The binder covered a mostly helical patch, edged by loops, on an OmpA-OmpF porin of the OOP family from Marinagarivorans; the target sequence may represent a single domain of that protein. Every structure and binding effect described here was computed, not measured.

Target sequence: MNYVSINGERYEKRLLDLATTYTTGRGEGELSKKEVLSLITCAKDGMSVTEPELKTLYFIRQNFNFSRAAIELFDAQMLTL

Starting binder, 69 residues: SRQIQRAAKQIIKQARALAKELRRKHPSDSEKYKILKIKIDFLIDATADSPGKTALYRRVLRRLEKAVN

Here is the predicted structure of the unmutated complex.
Amino acid sequence: MNYVSINGERYEKRLLDLATTYTTGRGEGELSKKEVLSLITCAKDGMSVTEPELKTLYFIRQNFNFSRAAIELFDAQMLTL
Amino acid sequence: SRQIQRAAKQIIKQARALAKELRRKHPSDSEKYKILKIKIDFLIDATADSPGKTALYRRVLRRLEKAVN
Repeated sequence: MNYVSINGERYEKRLLDLATTYTTGRGEGELSKKEVLSLITCAKDGMSVTEPELKTLYFIRQNFNFSRAAIELFDAQMLTL
Repeated sequence: SRQIQRAAKQIIKQARALAKELRRKHPSDSEKYKILKIKIDFLIDATADSPGKTALYRRVLRRLEKAVN
């Protein structure tokens, strides 16, 4: 299944799974700059970002922890996709 | 930052262009509207401590929403 439903909204499963994987296990439980690059690359998939992908990235920004450097990269990417 | 400020200017430009296109009854992709709405909502959240900026972004969003209706 390509989507996950959260509070009646559909989100891209593979992006949520990546963010969850990156913030689980060893480490600080936060997304690094490198992991943000990986998320963005996955969302683009060689094509323009879709509305569900962008919505999912916004959800991730709101609900996951980021390193300081990762925030700046993510926010800039979010606005230019 | 400067990168975000440049991106914000481009989003405002794109939203104004889409609103103008819609008023001329040239149909635009609902995906394009949805994408710009998400970006503008994100800008409003990111600039919550700058009332002048958030007011600008809300005005741009309202103009775009009117053009869709």

The patch ran from the target's Glu51, Leu54, Lys55 and Tyr58 across to Asp75, Ala76, Met78 and Leu79. The binder's second helix lay along it, while the first helix reached Ala76 and Leu79. Each variant was built on, and compared with, the best design so far, called the parent.

## Variant 1: Phe42→Leu

In simulations of the complex, the Phe42→Leu variant was predicted to bind more favorably than the starting design, and it became the parent. On the binder's second helix, leucine packed against the same target residues as phenylalanine had: Tyr58, Asp75, Met78 and Leu79. The smaller, more flexible hydrocarbon may have fitted this largely nonpolar site more easily. Elsewhere, the binder's Asp45 gained a hydrogen bond to the target's Gln62, while Asp41 lost a backbone hydrogen bond with Tyr58 and Ile38 lost contact with Glu51.

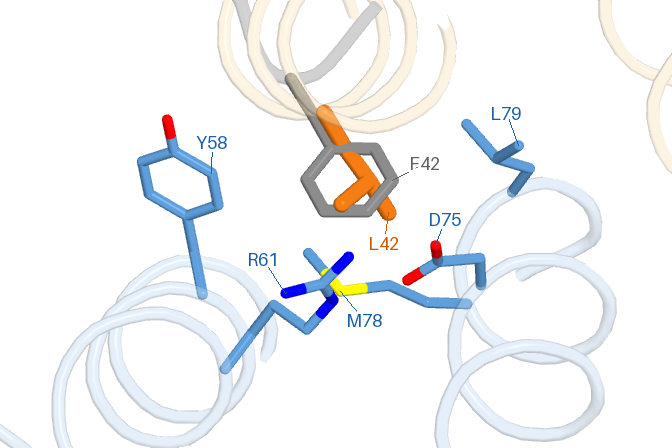
Phe42→Leu beside Tyr58, Met78 and Leu79, with the old side chain in gray, the new one in orange and target residues in blue. Throughout, dashed lines are the polar contacts of just the one model drawn; the description keeps to bonds found in a majority of the models.

## Variant 2: Ile4→Gln and Lys39→Arg

With Ile4→Gln and Lys39→Arg, binding was expected to decrease, and the parent stood. Gln4, on the first helix, still touched the target's Ala76 and Leu79 and added a hydrogen bond to the Glu72 backbone. Arg39, on the second, bonded to the backbone of Met78 and Leu81 but gave up lysine's contact with Leu54. The new bonds may not have repaid the loss of nonpolar surface, though neither change was tested alone.

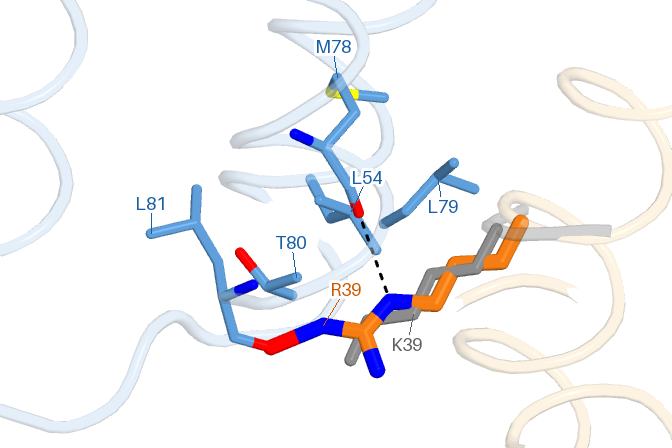
Lys39→Arg near the target's Leu54, Met78, Leu79 and Leu81.

## Variant 3: Leu42→Asn

Once Leu42→Asn was introduced, the design became a far weaker binder in the prediction and was set aside. No reliable bound structure emerged. Asparagine is close to leucine in shape but polar, and burying its amide among the target's Tyr58, Met78 and Leu79 would probably have cost hydrogen bonds to water.

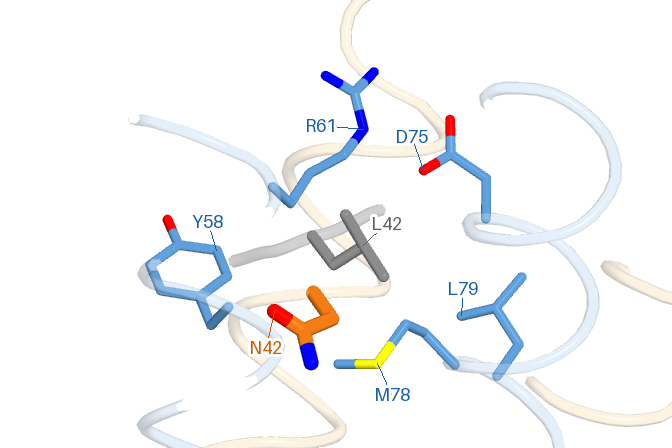
Leu42→Asn among the target's Tyr58, Met78 and Leu79.

## Variant 4: Lys34→Arg

Lys34→Arg made predicted binding little different and was not kept. This second-helix residue still lay against the target's Glu51 and now formed a salt bridge with it. The binder's Leu42 also reached Arg61, but Glu31 lost its hydrogen bond to the Glu51 backbone. Salt bridges open to water often yield little, which may explain the result.

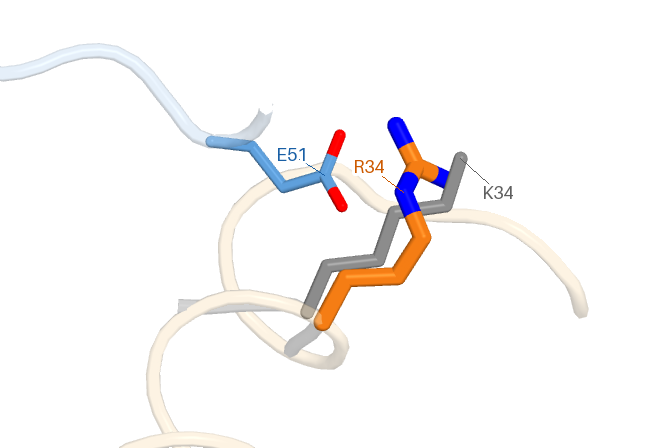
Lys34→Arg next to the target's Glu51.

## Variant 5: Ile11→Val

In the modelled complex, the Ile11→Val variant bound about as favorably as the parent, which was retained. Shorter by one carbon, valine only grazed the target's Leu79, and the binder's Ile4 also lost touch with that residue. These first-helix contacts therefore seemed to contribute little.

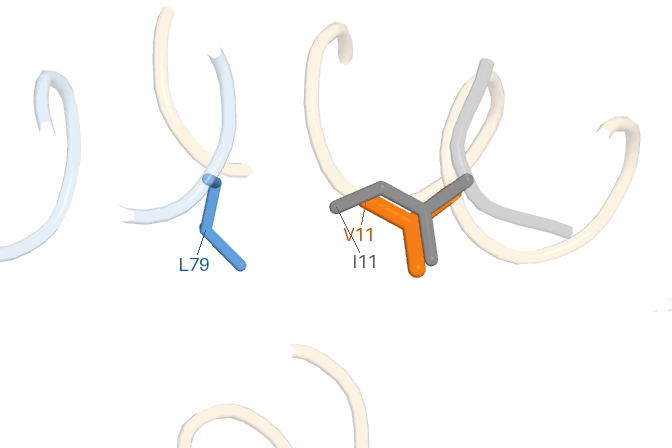
Ile11→Val beside the target's Leu79.

## Variant 6: Leu42→Lys

With Leu42→Lys, binding was expected to fall sharply, and the change was discarded. The binder could not be placed with confidence. Lysine would have brought a charge into the nonpolar site leucine had filled, close to the target's like-charged Arg61. Together with the asparagine result, this suggested that position 42 needed a hydrophobic side chain.

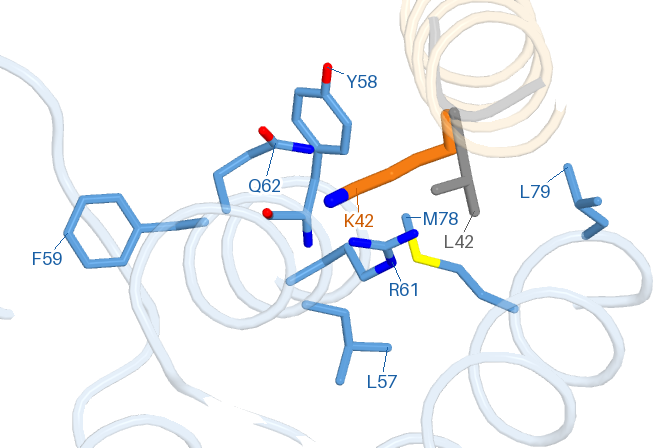
Leu42→Lys laid onto the parent's pose, near the target's Tyr58, Arg61, Met78 and Leu79.

## Variant 7: Ile4→Arg and Asp45→Glu

Once Ile4→Arg and Asp45→Glu were introduced, the design became a weaker predicted binder, and neither was kept. Arg4 touched the target's Leu79 but no longer Ala76. On the second helix, Glu45 preserved aspartate's hydrogen bonds to Tyr58 and Gln62 but ceased to pack against Tyr58. Either loss of close contact could have been responsible.

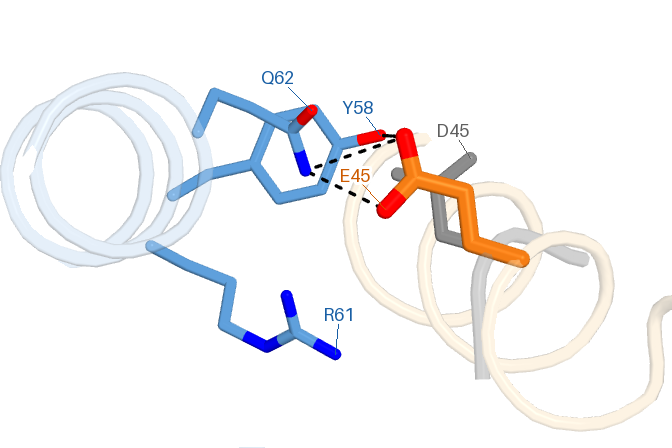
Asp45→Glu facing the target's Tyr58, Arg61 and Gln62.

## Variant 8: Ala7→Ser

Ala7→Ser left computed binding essentially unchanged, so alanine stayed. Serine rested on the target's Leu79 as alanine had, suggesting that this first-helix position could accommodate a small hydroxyl group. Elsewhere, the binder's Leu42 gained contact with Arg61 and Lys39 lost contact with Leu79.

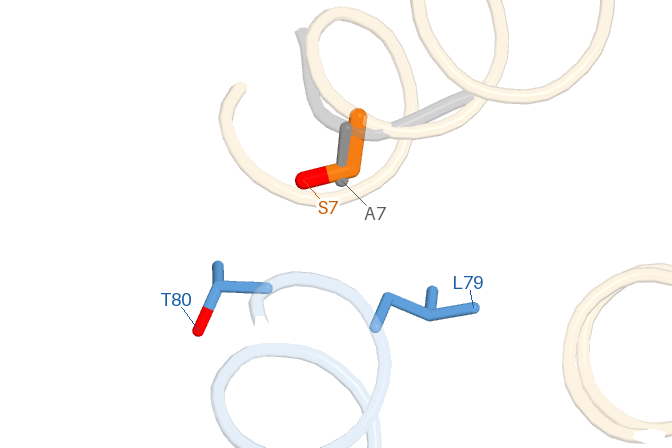
Ala7→Ser beside the target's Leu79 and Thr80.

## Variant 9: Glu31→Asn

In simulations, the Glu31→Asn variant was predicted to bind about as well as the parent and did not replace it. Glutamate, early in the second helix, had formed a hydrogen bond with the backbone of the target's Glu51, whereas the shorter asparagine scarcely reached that residue. The bond appeared dispensable, although removing a negative charge near Glu51 may have offset its loss.

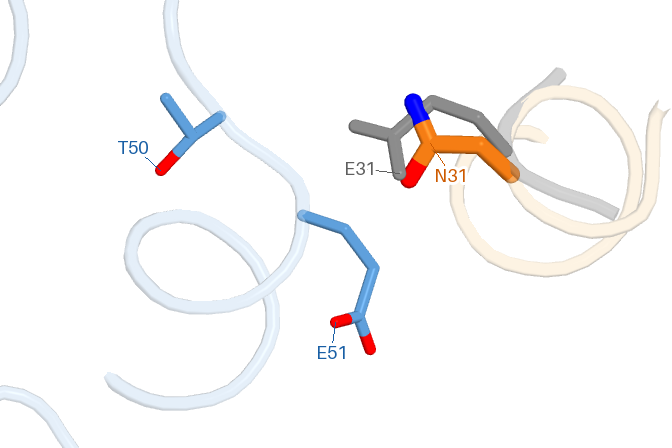
Glu31→Asn near the target's Thr50 and Glu51.

## Variant 10: Ile38→Arg and Leu43→Tyr

With Ile38→Arg and Leu43→Tyr, binding was expected to drop steeply, and the pair was rejected. No dependable complex was obtained. On the parent's second helix, Ile38 had nestled against the target's Leu54, Lys55 and Tyr58, and Leu43 against Leu79. A long cation beside Lys55, or a bulky ring beside Leu79, could each have disrupted that fit.

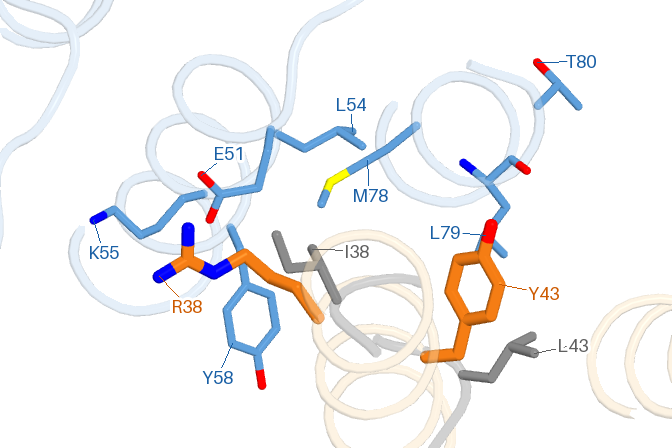
Ile38→Arg and Leu43→Tyr laid onto the parent's pose, near the target's Leu54, Lys55, Tyr58 and Leu79.

## Variant 11: Ile35→Leu

With Ile35→Leu in place, the design was predicted to be neither a tighter nor a weaker binder, and the parent remained. Both isomers packed from the second helix against the target's Glu51 and Leu54, so the branching of this side chain seemed to matter little.

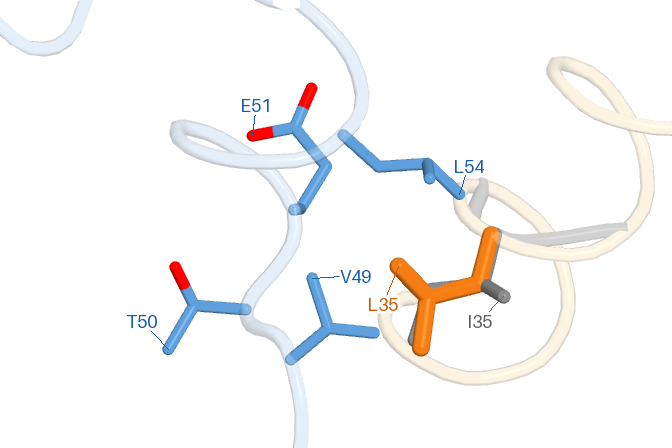
Ile35→Leu against the target's Glu51 and Leu54.

## Variant 12: Glu31→Phe and Ile35→Phe

Glu31→Phe and Ile35→Phe together made predicted binding weaker and were dropped. Phe31 lay against the target's Glu51 without the former hydrogen bond, while Phe35 kept Glu51 and Leu54 and extended to Leu81. Because Asn31 had lost the same bond harmlessly, the likelier cause was that one or both rings suited this partly polar edge poorly.

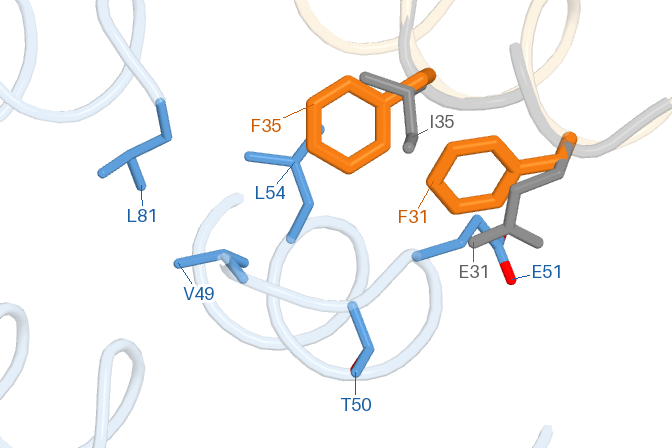
Glu31→Phe and Ile35→Phe near the target's Glu51, Leu54 and Leu81.

## Variant 13: Ile38→Met

In the modelled complex, the Ile38→Met variant bound far less favorably than the parent and was not carried forward. Its position on the target was uncertain. Since methionine is also hydrophobic, the site formed by the target's Leu54, Lys55 and Tyr58 appeared to depend on isoleucine's compact, branched shape.

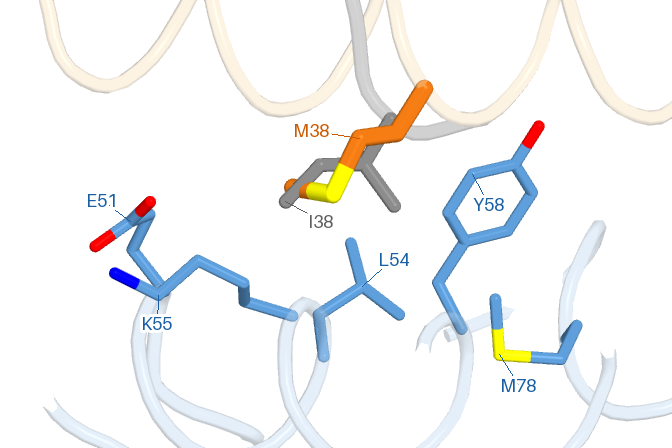
Ile38→Met among the target's Leu54, Lys55 and Tyr58.

## Variant 14: Asp41→Asn and Ala46→Val

With Asp41→Asn and Ala46→Val, binding was expected to increase, and this variant became the parent. Both positions lay on the second helix. Asn41 touched the target's Tyr58 more lightly than aspartate had, whereas Val46 packed against Asp75, which alanine had hardly reached. The binder's Leu42 also gained contact with Arg61. Valine's added bulk may have filled a gap, but its effect could not be separated from the loss of charge at position 41.

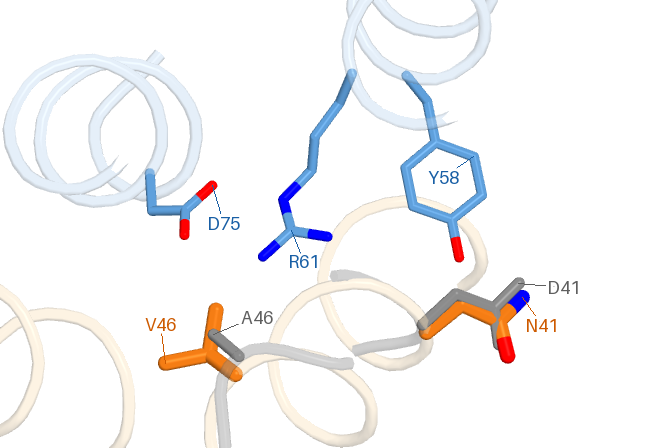
Asp41→Asn and Ala46→Val near the target's Tyr58, Arg61 and Asp75.

## Variant 15: Ile38→Leu and Leu43→Lys

Once Ile38→Leu and Leu43→Lys were introduced, the design became a much weaker predicted binder, and the parent stood. No credible binding arrangement was found. Leucine moved the branch point of the side chain facing the target's Leu54 and Tyr58, and lysine put a charge beside Leu79. The result was consistent with a strict shape requirement at position 38, though Lys43 could equally have caused it.

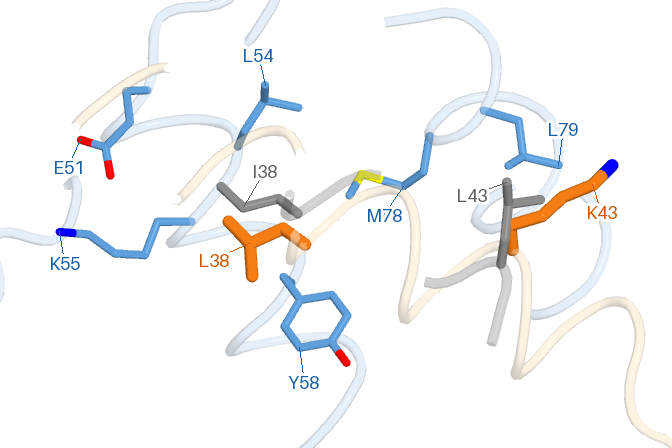
Ile38→Leu and Leu43→Lys near the target's Leu54, Tyr58 and Leu79.

## Variant 16: Lys25→Gly and Ile35→Lys

Lys25→Gly and Ile35→Lys made predicted binding far stronger, and both passed into the new parent. Position 25, in a binder loop, had no lasting target contact before or after. Lys35 retained isoleucine's packing against the target's Glu51 and Leu54 and added hydrogen bonds to the backbone of Val49 and Leu81. Its hydrocarbon stem could thus stand in for isoleucine while its amino group reached backbone oxygens that leucine and phenylalanine could not bond with. This was the more evident explanation, but glycine may also have helped by easing the loop's conformation.

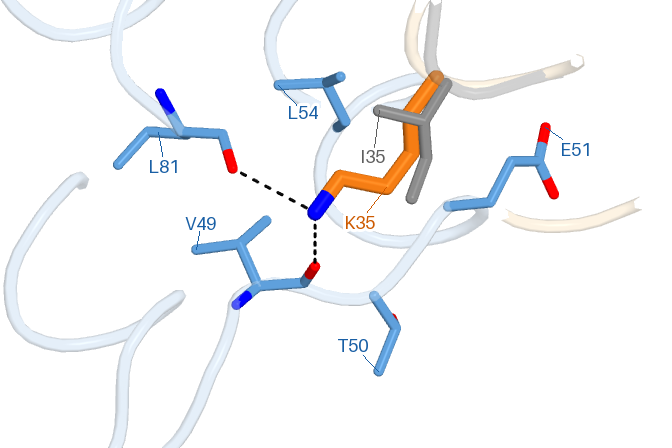
Ile35→Lys among the target's Val49, Glu51, Leu54 and Leu81.

## Variant 17: Arg24→Ala and Thr54→Val

In simulations, the variant with Arg24→Ala and Thr54→Val was predicted to bind about as favorably as the parent and was not adopted. Neither binder position, on the first and third helices respectively, made persistent contact with the target in either design. The hydrogen bond from the binder's Asp45 to Gln62 disappeared without evident cost.

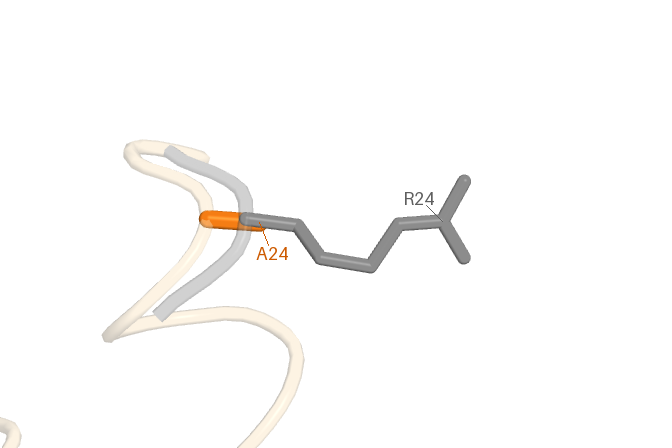
Arg24→Ala, with no target residue close enough to be drawn.

## The resulting design and its site

The best design was variant 16, which carried Lys25→Gly, Ile35→Lys, Asp41→Asn, Phe42→Leu and Ala46→Val. It was predicted to bind far better than the starting design, through a confidently modelled interface.

Final binder sequence: SRQIQRAAKQIIKQARALAKELRRGHPSDSEKYKKLKIKINLLIDVTADSPGKTALYRRVLRRLEKAVN

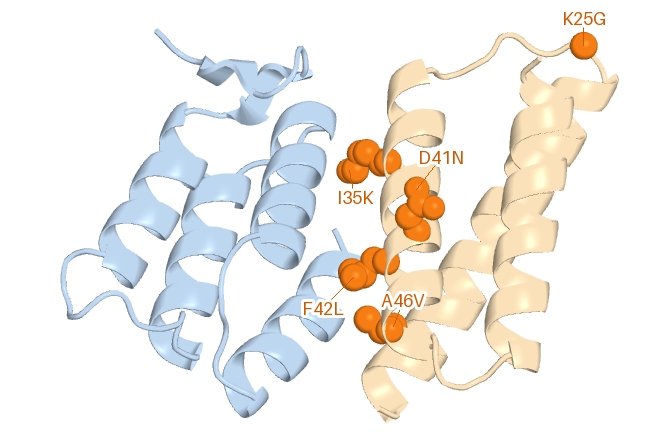
The final complex, with the target in pale blue, the binder in pale orange and side chains that differ from the start as orange spheres.

The predictions favored an interface carried by the binder's second helix and anchored at two hydrophobic positions. Position 38 called for isoleucine against the target's Leu54, Lys55 and Tyr58; every variant that replaced it fared far worse, including methionine alone. Position 42, between the target's Tyr58, Met78 and Leu79, preferred leucine to phenylalanine and accepted neither asparagine nor lysine. The binder's Leu43 was best left against Leu79, although it was changed only alongside position 38.

Around this core, the models favored lysine at position 35, able both to pack and to bond with the target's backbone, and valine at 46 against the target's Asp75, each adopted with a partner change. Modest substitutions at binder positions 7, 11, 31 and 34 made little difference. The predictions argued against polar groups in the hydrophobic core and, less certainly, against paired aromatic rings near the target's Glu51 or long polar replacements for the binder's Ile4.